User: The target is the transcriptional regulator MraZ: MFLGTYTPKLDDKGRLTLPAKFRDELTGGLVVTKGQDHSLAVYPKEEFAARARKAAAVSRTSPEARAFIRNLAASADEQRPDAQGRITLSVGHRSYAGLTRECVVIGSVDFLEIWDAQAWATYQEETEAAFAAAEDDVLDGFL

The starting antibody Fv, numbered sequentially along each chain, is: VH: QITLKESGPTLVKPTQTLTLTCTFSGFSFIDEDVNISWIRQPPGKALEWLASIDSYDHKRYNPSLKSRLTVTKDTSKNQVVLTMTNMDPVDTATYYCARLTEEGLSYWGQGTLVTVSS VL: DIQMTQSPSSLSTSVGDRVTITCRASQDIRDNLAWYQQKPGKAPKLLIYDADDLYSGVASRFSGSGSGTDFTFTISSLQPEDVATYFCQQYRDYSLTFGQGTKLEIK

Computed backbone of the complex, before any changes:
Amino acid sequence: MFLGTYTPKLDDKGRLTLPAKFRDELTGGLVVTKGQDHSLAVYPKEEFAARARKAAAVSRTSPEARAFIRNLAASADEQRPDAQGRITLSVGHRSYAGLTRECVVIGSVDFLEIWDAQAWATYQEETEAAFAAAEDDVLDGFL
Amino acid sequence: QITLKESGPTLVKPTQTLTLTCTFSGFSFIDEDVNISWIRQPPGKALEWLASIDSYDHKRYNPSLKSRLTVTKDTSKNQVVLTMTNMDPVDTATYYCARLTEEGLSYWGQGTLVTVSS
Amino acid sequence: DIQMTQSPSSLSTSVGDRVTITCRASQDIRDNLAWYQQKPGKAPKLLIYDADDLYSGVASRFSGSGSGTDFTFTISSLQPEDVATYFCQQYRDYSLTFGQGTKLEIK
């Protein structure tokens, strides 16, 4: 389970240290791919495989789902972190997410998201009121 | 100032269990993300990594030795304990604890020689 | 496990000479390689990490290069205090492995 907010820095070689707290979940392999809202998503390898199988089943009859899956899979980069817990972000991924040296990594329960720090701050500012006022049906399964 | 120090017996008999303690200062499991590793070096031979433990209790073991190794920590005392069962004369070595950082094994203890003989 | 093979096993050369030591990994380790110096009776000391990055406080005569499987460690001008054994070490995997060492002496 991935929870919390972390503020790693991106180094000159495009490396990012993933939160040490989650090292066990990620040491066996992970996938970096494009996330929503111009973020990156980091999945444990098994979680990505499960999501990909579900998506492949749906995409047979939906052109929109098929296009989404193709973009997701085409951008997927399978990696294994080094012993210090670092991964290397491709130029394409860094460009997609607009990453600068200041990054934010957040837990999204089953996976991690990587954001540019400023982009994350902007996203939070724009969405915080909606979260605080969320309707009961949005919260039912969680609360 | 960062320091690490190994302590424990310097002589054990074959089949006995070795217990070594690494005590460190200048950093803590509470305040930081810490990874402490155990490495040994038989006289005149290569270094061999044994085990590691971090602030989140993630434990790693050398696959060839994992059935004999246990690593634990005492967060309040800034201590890490290595236990190695069924000692044999081939396990005679200097045993080190070291801190793994993003730059590698950056801080080492002075080491303790453990001799395994009858 | 990833095996690390160092060459040569020993080397004798003169003060001021250029020293070159090589290390080969049994599989691609990218740049996840460190070099250590160990003097008799002492713990290893980190010199180079990430194949070519100099650790803080280490003299600039020490350098590293390489990626993938083949790596080189260089002392540009040997000093008397550089007499030691030198080890490479991979950290591509959590199961850290070391080269067998190169003993460096001054003739």
């Amino acid at each position: 389970m991935f929870l919390g907010t972390y503020t790693p820095k991106l180094d000159d070689k495009g490396r990012l240290t993933l939160p040490a707290k989650f090292r066990d979940e990620l040491t066996g392999g992970l996938v970096v791919t494009k996330g929503q809202d111009h973020s990156l998503a980091v999945y444990p390898k098994e979680e990505f495989a499960a999501r990909a199988r579900k998506a492949a089943a749906v995409s047979r009859t939906s052109p929109e789902a098929r296009a989404f899956i193709r973009n997701l899979a085409a951008s997927a980069d399978e990696q294994r972190p080094d012993a210090q817990g670092r991964i290397t972000l491709s130029v394409g991924h860094r460009s997609y997410a607009g990453l600068t040296r200041e990054c934010v990594v957040i837990g999204s329960v089953d996976f991690l998201e990587i954001w540019d720090a400023q982009a994350w701050a902007t996203y939070q500012e724009e969405t915080e009121a909606a979260f605080a006022a969320a309707e009961d049906d949005v919260l039912d399964g969680f609360l | 100032q960062i320091t690490l120090k190994e302590s424990g017996p310097t002589l054990v008999k074959p089949t006995q269990t070795l217990t070594l303690t690494c005590t460190f200062s200048g950093f803590s499991f509470i305040d930081e993300d810490v990874n402490i590793s155990w490495i040994r070096q038989p006289p005149g031979k290569a270094l061999e990594w044994l085990a590691s433990i971090d602030s989140y209790d993630h434990k790693r073991y050398n696959p060839s030795l994992k059935s004999r190794l246990t690593v634990t920590k005492d967060t309040s005392k800034n201590q890490v304990v290595l236990t190695m069962t069924n000692m044999d004369p081939v396990d005679t070595a200097t045993y080190y604890c070291a801190r793994l950082t993003e730059e590698g094994l950056s801080y080492w203890g002075q080491g303790t020689l453990v001799t395994v003989s009858s | 496990d990833i095996q690390m093979t160092q060459s040569p096993s020993s080397l004798s050369t003169s003060v001021g000479d250029r020293v070159t030591i090589t290390c080969r990994a049994s599989q691609d380790i990218r740049d996840n390689l460190a070099w250590y110096q160990q003097k008799p009776g002492k713990a290893p000391k980190l010199l180079i990490y990430d194949a070519d990055d100099l650790y803080s406080g280490v003299a600039s005569r020490f350098s590293g290069s390489g990626s993938g499987t083949d790596f080189t460690f260089t002392i540009s001008s040997l000093q008397p205090e550089d007499v030691a054994t030198y080890f490479c070490q991979q950290y591509r995997d959590y199961s850290l492995t070391f080269g067998q060492g190169t003993k460096l002496e001054i003739k």

Every structure here is predicted, and every outcome comes from scoring a predicted interface, not from measurement.

How does a variant with heavy asparagine 35 to glutamate, heavy threonine 101 to glycine and light asparagine 32 to serine compare with the start?

Expert: It is inferior by the score, so the start remains the parent sequence. Heavy Glu35 gains a salt bridge with target Arg23, and heavy Gly101 a backbone hydrogen bond to target Gln84. However, heavy Arg60 loses its salt bridge with target Asp24, and light Ser32 only grazes target Asp82, where the asparagine packs. These losses may outweigh the gains.

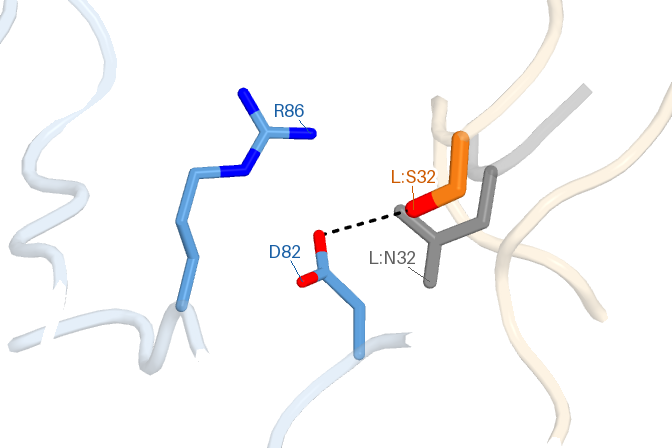
Light asparagine 32 to serine near target Asp82 and Arg86, with the old side chain gray, the new one orange and target residues blue. Each close-up shows one of several predicted models, with close polar atoms joined by dashes; the text counts only contacts that most of the models share.

User: What about heavy asparagine 35 to glutamate, heavy threonine 101 to glycine and heavy glutamate 102 to isoleucine?

Expert: This variant is also inferior, and the parent sequence stays. Heavy Glu35 and Asp54 both pair with target Arg23, but isoleucine cannot replace the hydrogen bond from heavy Glu102 to target Thr17. Heavy Arg60 again loses target Asp24, and heavy Asp33 no longer rests against target Ala20.

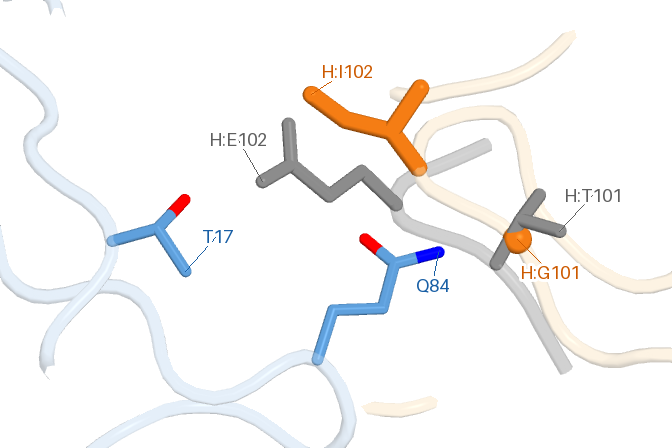
Heavy glutamate 102 to isoleucine and heavy threonine 101 to glycine, with target Thr17 and Gln84.

User: And heavy glutamate 102 to isoleucine with heavy serine 106 to asparagine and light asparagine 32 to serine?

Expert: The score rates it inferior, so nothing carries forward. Heavy Ile102 trades the hydrogen bond to target Thr17 for packing against target Arg86, while the smaller light Ser32 keeps little contact with target Asp82. Heavy position 106 has no stable partner either way. New backbone hydrogen bonds to target Gln84 and Lys13 apparently do not compensate.

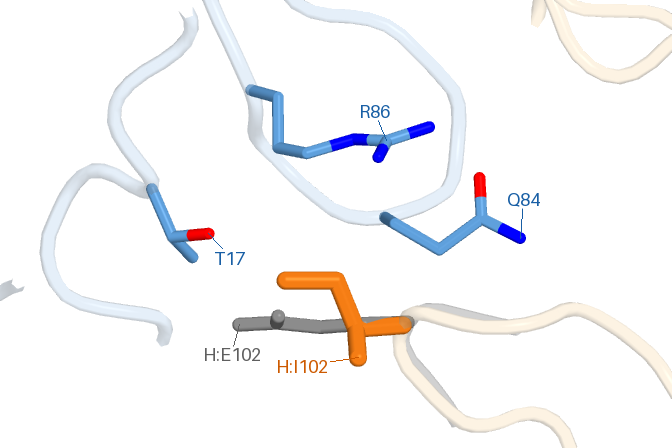
Heavy glutamate 102 to isoleucine, with target Thr17, Gln84 and Arg86.

User: What happens with light aspartate 50 to asparagine, light aspartate 53 to glycine and light aspartate 93 to lysine?

Expert: The variant is far inferior and is dropped. It has no reliable predicted placement on the target. In the parent sequence, light Asp50 forms salt bridges with target Arg15 and Arg86, and light Asp53 with target Lys13. Removing acids and adding a lysine probably suits this positively charged surface poorly.

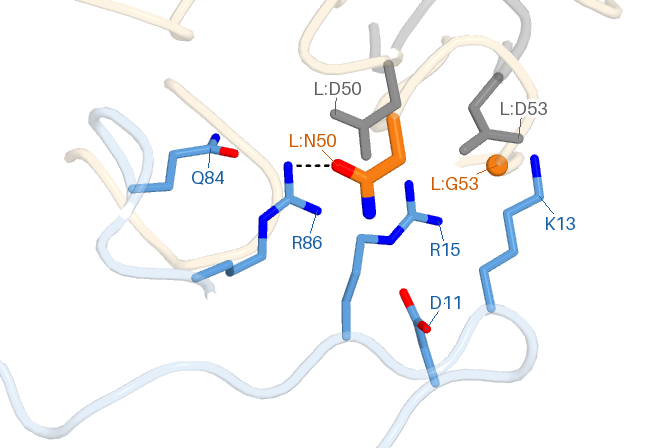
Light aspartate 50 to asparagine and light aspartate 53 to glycine, with target Lys13, Arg15 and Arg86.

User: How about heavy histidine 58 to serine, heavy arginine 60 to tyrosine and light tyrosine 94 to leucine?

Expert: By the score it is far inferior, and the parent sequence stands. The new contacts are too uncertain to read. Heavy His58 originally lies against target Lys21, Arg23 and Asp24, while heavy Arg60 pairs with that aspartate. Serine may be too small to cover the patch, and tyrosine lacks the charge for a salt bridge.

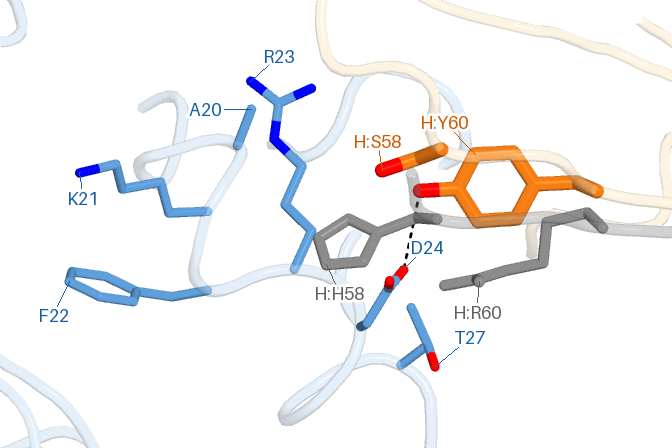
Heavy histidine 58 to serine and heavy arginine 60 to tyrosine, with target Lys21, Arg23, Asp24 and Thr27.

User: What about heavy threonine 101 to glycine, heavy leucine 105 to glutamate and light asparagine 32 to serine?

Expert: This variant is superior by the score and becomes the parent sequence. Heavy Gly101 makes a backbone hydrogen bond to target Gln84, which the threonine only brushes, and light Ser32 hydrogen bonds to target Asp82 in place of packing. Light Asp53 loses its salt bridge with target Lys13.

The glycine and serine also appear in the inferior first variant, so their company matters. Heavy Glu105 has no consistent target contact to explain any contribution.

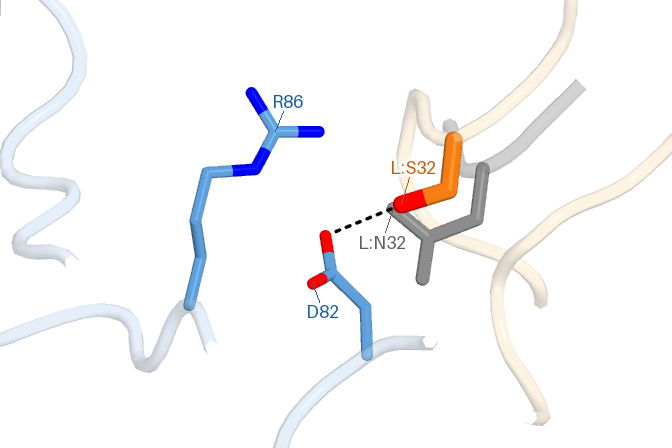
Light asparagine 32 to serine, with target Asp82 and Arg86.

User: From there, what do heavy isoleucine 30 to glutamate, heavy asparagine 35 to glutamate and heavy glutamate 102 to isoleucine do?

Expert: They leave the score about level and are not kept. Heavy Ile102 still packs against target Thr17, though without the hydrogen bond. Neither new acid finds a firm partner: heavy Glu35 only skims target Arg23 and Ala83, and heavy Glu30 makes no lasting contact.

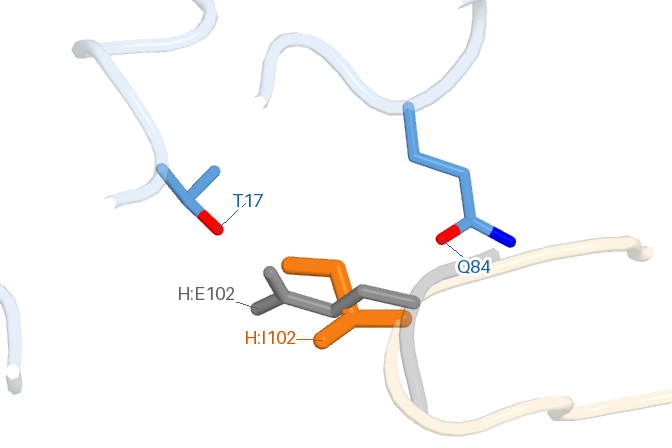
Heavy glutamate 102 to isoleucine, with target Thr17 and Gln84.

User: And heavy glutamate 102 to aspartate, light arginine 92 to lysine and light aspartate 93 to asparagine?

Expert: That variant is far inferior and is set aside, with no dependable pose. In the parent sequence, light Arg92 hydrogen bonds to the backbone of target Arg80, light Asp93 pairs with its charge, and heavy Glu102 reaches target Thr17. These conservative mutations shorten two side chains and neutralize another, which could disrupt any of those contacts.

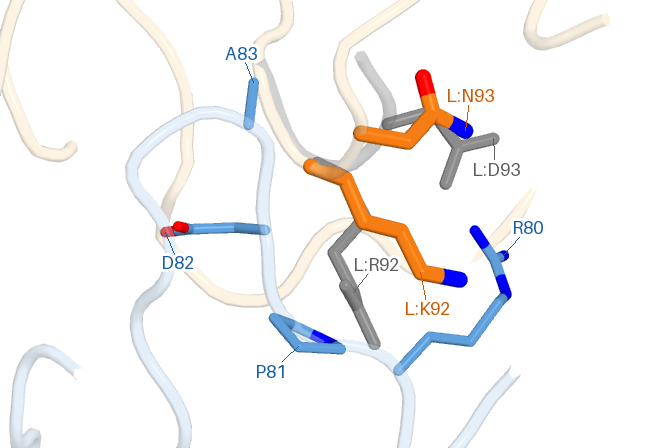
Light arginine 92 to lysine and light aspartate 93 to asparagine near target Arg80 through Ala83, with the variant laid onto the parent's pose.

User: What comes of heavy glutamate 102 to proline, heavy serine 106 to alanine and light serine 32 to asparagine?

Expert: The result is roughly equivalent by the score, so the parent sequence holds. Heavy Pro102 sits against target Gln84 instead of Thr17, and heavy Ala106 has no steady partner. Light Asn32 keeps the hydrogen bond to target Asp82 and adds packing, suggesting that either small polar residue can serve there.

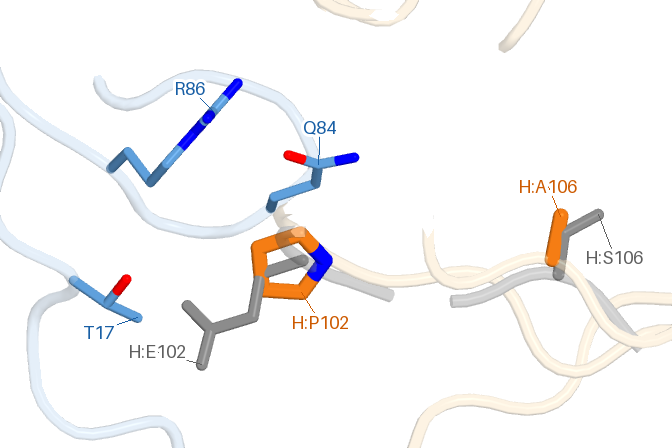
Heavy glutamate 102 to proline and heavy serine 106 to alanine, with target Thr17, Gln84 and Arg86.

User: How about heavy aspartate 54 to asparagine, heavy glycine 101 to threonine and heavy glutamate 105 to leucine?

Expert: It comes out far inferior and is discarded. The prediction cannot place it with confidence. Two mutations reverse earlier ones, including the glycine whose backbone bonds to target Gln84. The third neutralizes heavy Asp54, which only lightly touches target Ala20. These contacts alone do not explain so large a drop.

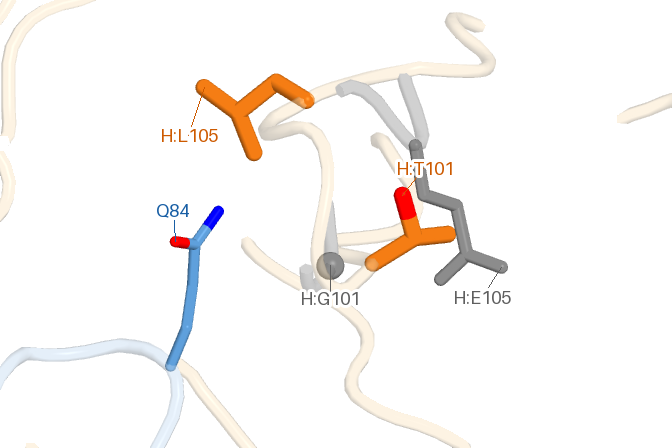
Heavy glycine 101 to threonine and heavy glutamate 105 to leucine, with target Gln84.

User: What about heavy tyrosine 56 to tryptophan, light arginine 30 to serine and light arginine 92 to asparagine?

Expert: The score marks this variant as far inferior, leaving the parent sequence in place. Its position on the target is unresolved. Heavy Tyr56 normally rests on target Ala20 and Lys21, where tryptophan may fit poorly, and the shorter light Asn92 may not reach the backbone of target Arg80. Neither possibility is tested alone.

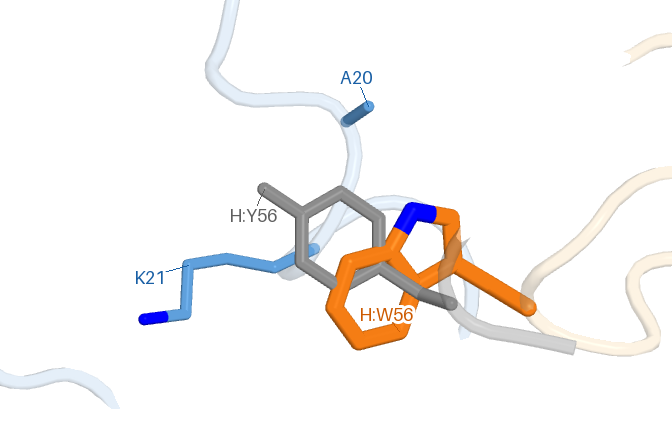
Heavy tyrosine 56 to tryptophan, with target Ala20 and Lys21.

User: And light serine 32 to arginine, light aspartate 50 to serine and light tyrosine 94 to phenylalanine?

Expert: This one is far inferior too and is not adopted. No trustworthy pose emerges. It removes the acid that bridges target Arg15 and Arg86, and puts a bulky positive residue where light Ser32 bonds to target Asp82. Both variants lacking light Asp50 fare badly, which suggests its charge matters, although each has other mutations.

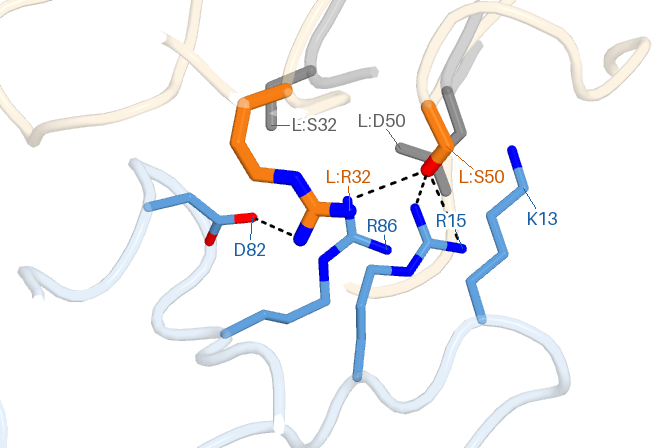
Light aspartate 50 to serine and light serine 32 to arginine, with target Lys13, Arg15, Asp82 and Arg86.

User: What do heavy glycine 101 to histidine, light arginine 30 to glutamine and light tyrosine 91 to arginine give?

Expert: They give an inferior variant, so the parent sequence continues. Light Arg91 keeps the backbone hydrogen bond with target Ala83 but loses the ring's packing against target Gln84. Heavy His101 lacks the glycine's bond to that glutamine. Other backbone bonds appear nearby, but heavy Glu102 stops packing against target Thr17 and light Ser32 loses its bond to target Asp82.

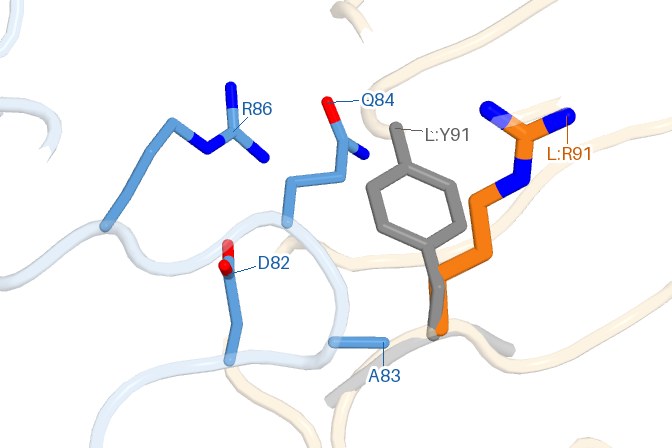
Light tyrosine 91 to arginine, with target Asp82, Ala83, Gln84 and Arg86.

User: How about heavy asparagine 35 to glutamate, heavy glutamate 102 to isoleucine and heavy serine 106 to asparagine?

Expert: By the score it is superior, and it becomes the parent sequence. Heavy Glu35 forms a salt bridge with target Arg23, where the asparagine has no stable contact. Heavy Ile102 packs against target Gln84 instead of Thr17, and the backbone bond to that glutamine passes from heavy Gly101 to heavy Leu100. Hydrogen bonds to target Thr27 and Asp82 are lost.

The level variant with heavy Glu30 shares two of these mutations, so adding heavy Asn106 or retaining heavy Ile30 seems to matter. Neither steadily touches the target, so any effect is probably indirect.

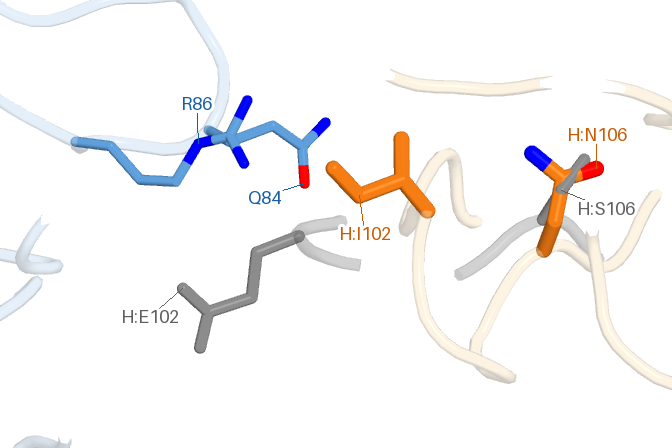
Heavy glutamate 102 to isoleucine and heavy serine 106 to asparagine near target Gln84 and Arg86, with the earlier binder laid onto the variant's pose.

User: What happens with heavy histidine 58 to arginine, light glutamine 27 to tyrosine and light tyrosine 91 to isoleucine?

Expert: The variant is far inferior, and the parent sequence is retained. Heavy Arg58 adds hydrogen bonds to the backbone of target Ala20 and Lys21, but brings positive charge close to target Arg23. Light Ile91 keeps the backbone bond to target Ala83 while losing the packing against target Gln84. Repulsion and lost packing could both contribute.

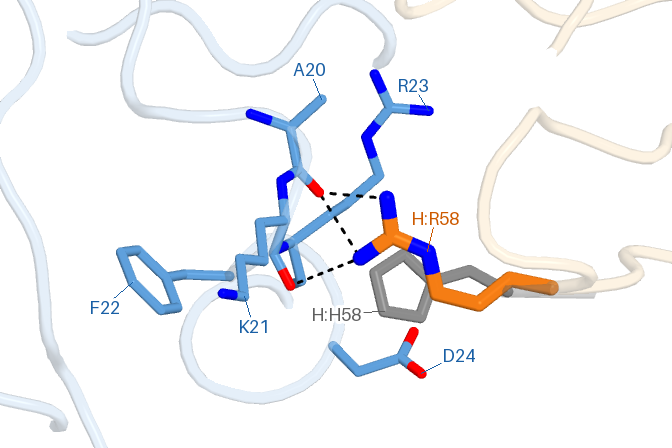
Heavy histidine 58 to arginine, with target Ala20 through Asp24.

User: And heavy tyrosine 56 to glutamate, light aspartate 52 to alanine and light tyrosine 91 to asparagine?

Expert: Far inferior by the score, this variant is dropped and has no credible pose. It gives up the rings that lie against target Ala20, Lys21 and Gln84, along with the acid that pairs with target Lys13. Weakening several parts of the interface together plausibly explains the decline.

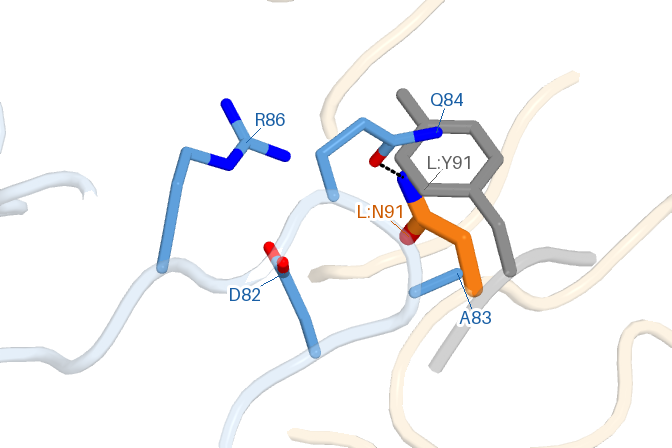
Light tyrosine 91 to asparagine, with target Asp82, Ala83, Gln84 and Arg86.

User: What about heavy aspartate 33 to glutamate, heavy tyrosine 56 to glutamine and light tyrosine 91 to phenylalanine?

Expert: It is inferior to the parent sequence, which stays. Light Phe91 preserves the tyrosine's contacts and adds packing against target Asp82. Heavy Glu33 and Gln56, however, both lose their predecessors' packing against target Ala20, making the heavy chain mutations the likelier cause.

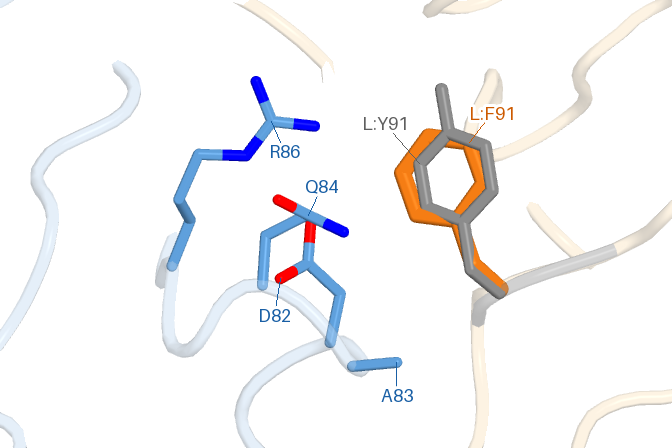
Light tyrosine 91 to phenylalanine, with target Asp82, Ala83, Gln84 and Arg86.

User: Which design is best overall, and what does this target want from a binder?

Expert: The best carries heavy Glu35, Gly101, Ile102, Glu105 and Asn106, plus light Ser32: VH: QITLKESGPTLVKPTQTLTLTCTFSGFSFIDEDVEISWIRQPPGKALEWLASIDSYDHKRYNPSLKSRLTVTKDTSKNQVVLTMTNMDPVDTATYYCARLGIEGENYWGQGTLVTVSS VL: DIQMTQSPSSLSTSVGDRVTITCRASQDIRDSLAWYQQKPGKAPKLLIYDADDLYSGVASRFSGSGSGTDFTFTISSLQPEDVATYFCQQYRDYSLTFGQGTKLEIK

It is far superior to the start by the score, and its interface is predicted with confidence.

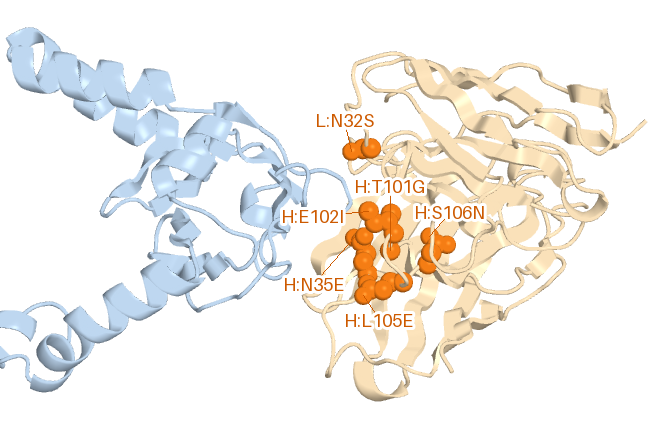
The whole final complex, with the target pale blue, the binder pale orange and side chains that differ from the start as orange spheres.

The predictions favor acids facing the target's basic residues. Light Asp31, Asp50 and Asp52 cover target Lys13, Arg15 and Arg86, light Asp93 meets target Arg80, and heavy Glu35 and Asp54 share target Arg23.

They also favor packing in two places. Heavy Asp33, Tyr56 and His58 cover the stretch from target Ala20 to Asp24. Around target Gln84, an aromatic ring at light 91 and the nonpolar heavy Ile102 provide contact, supported by hydrogen bonds from heavy Leu100 to that glutamine, light Tyr91 to target Ala83 and light Arg92 to target Arg80.

They disfavor variants that strip the light chain's acids, replace heavy Tyr56 or light Arg92, lose the ring at light 91, or add positive charge beside target Arg23. Because mutations come in groups, these preferences are inferences, and context matters: heavy Glu35 and Ile102 appear together in inferior, level and superior variants.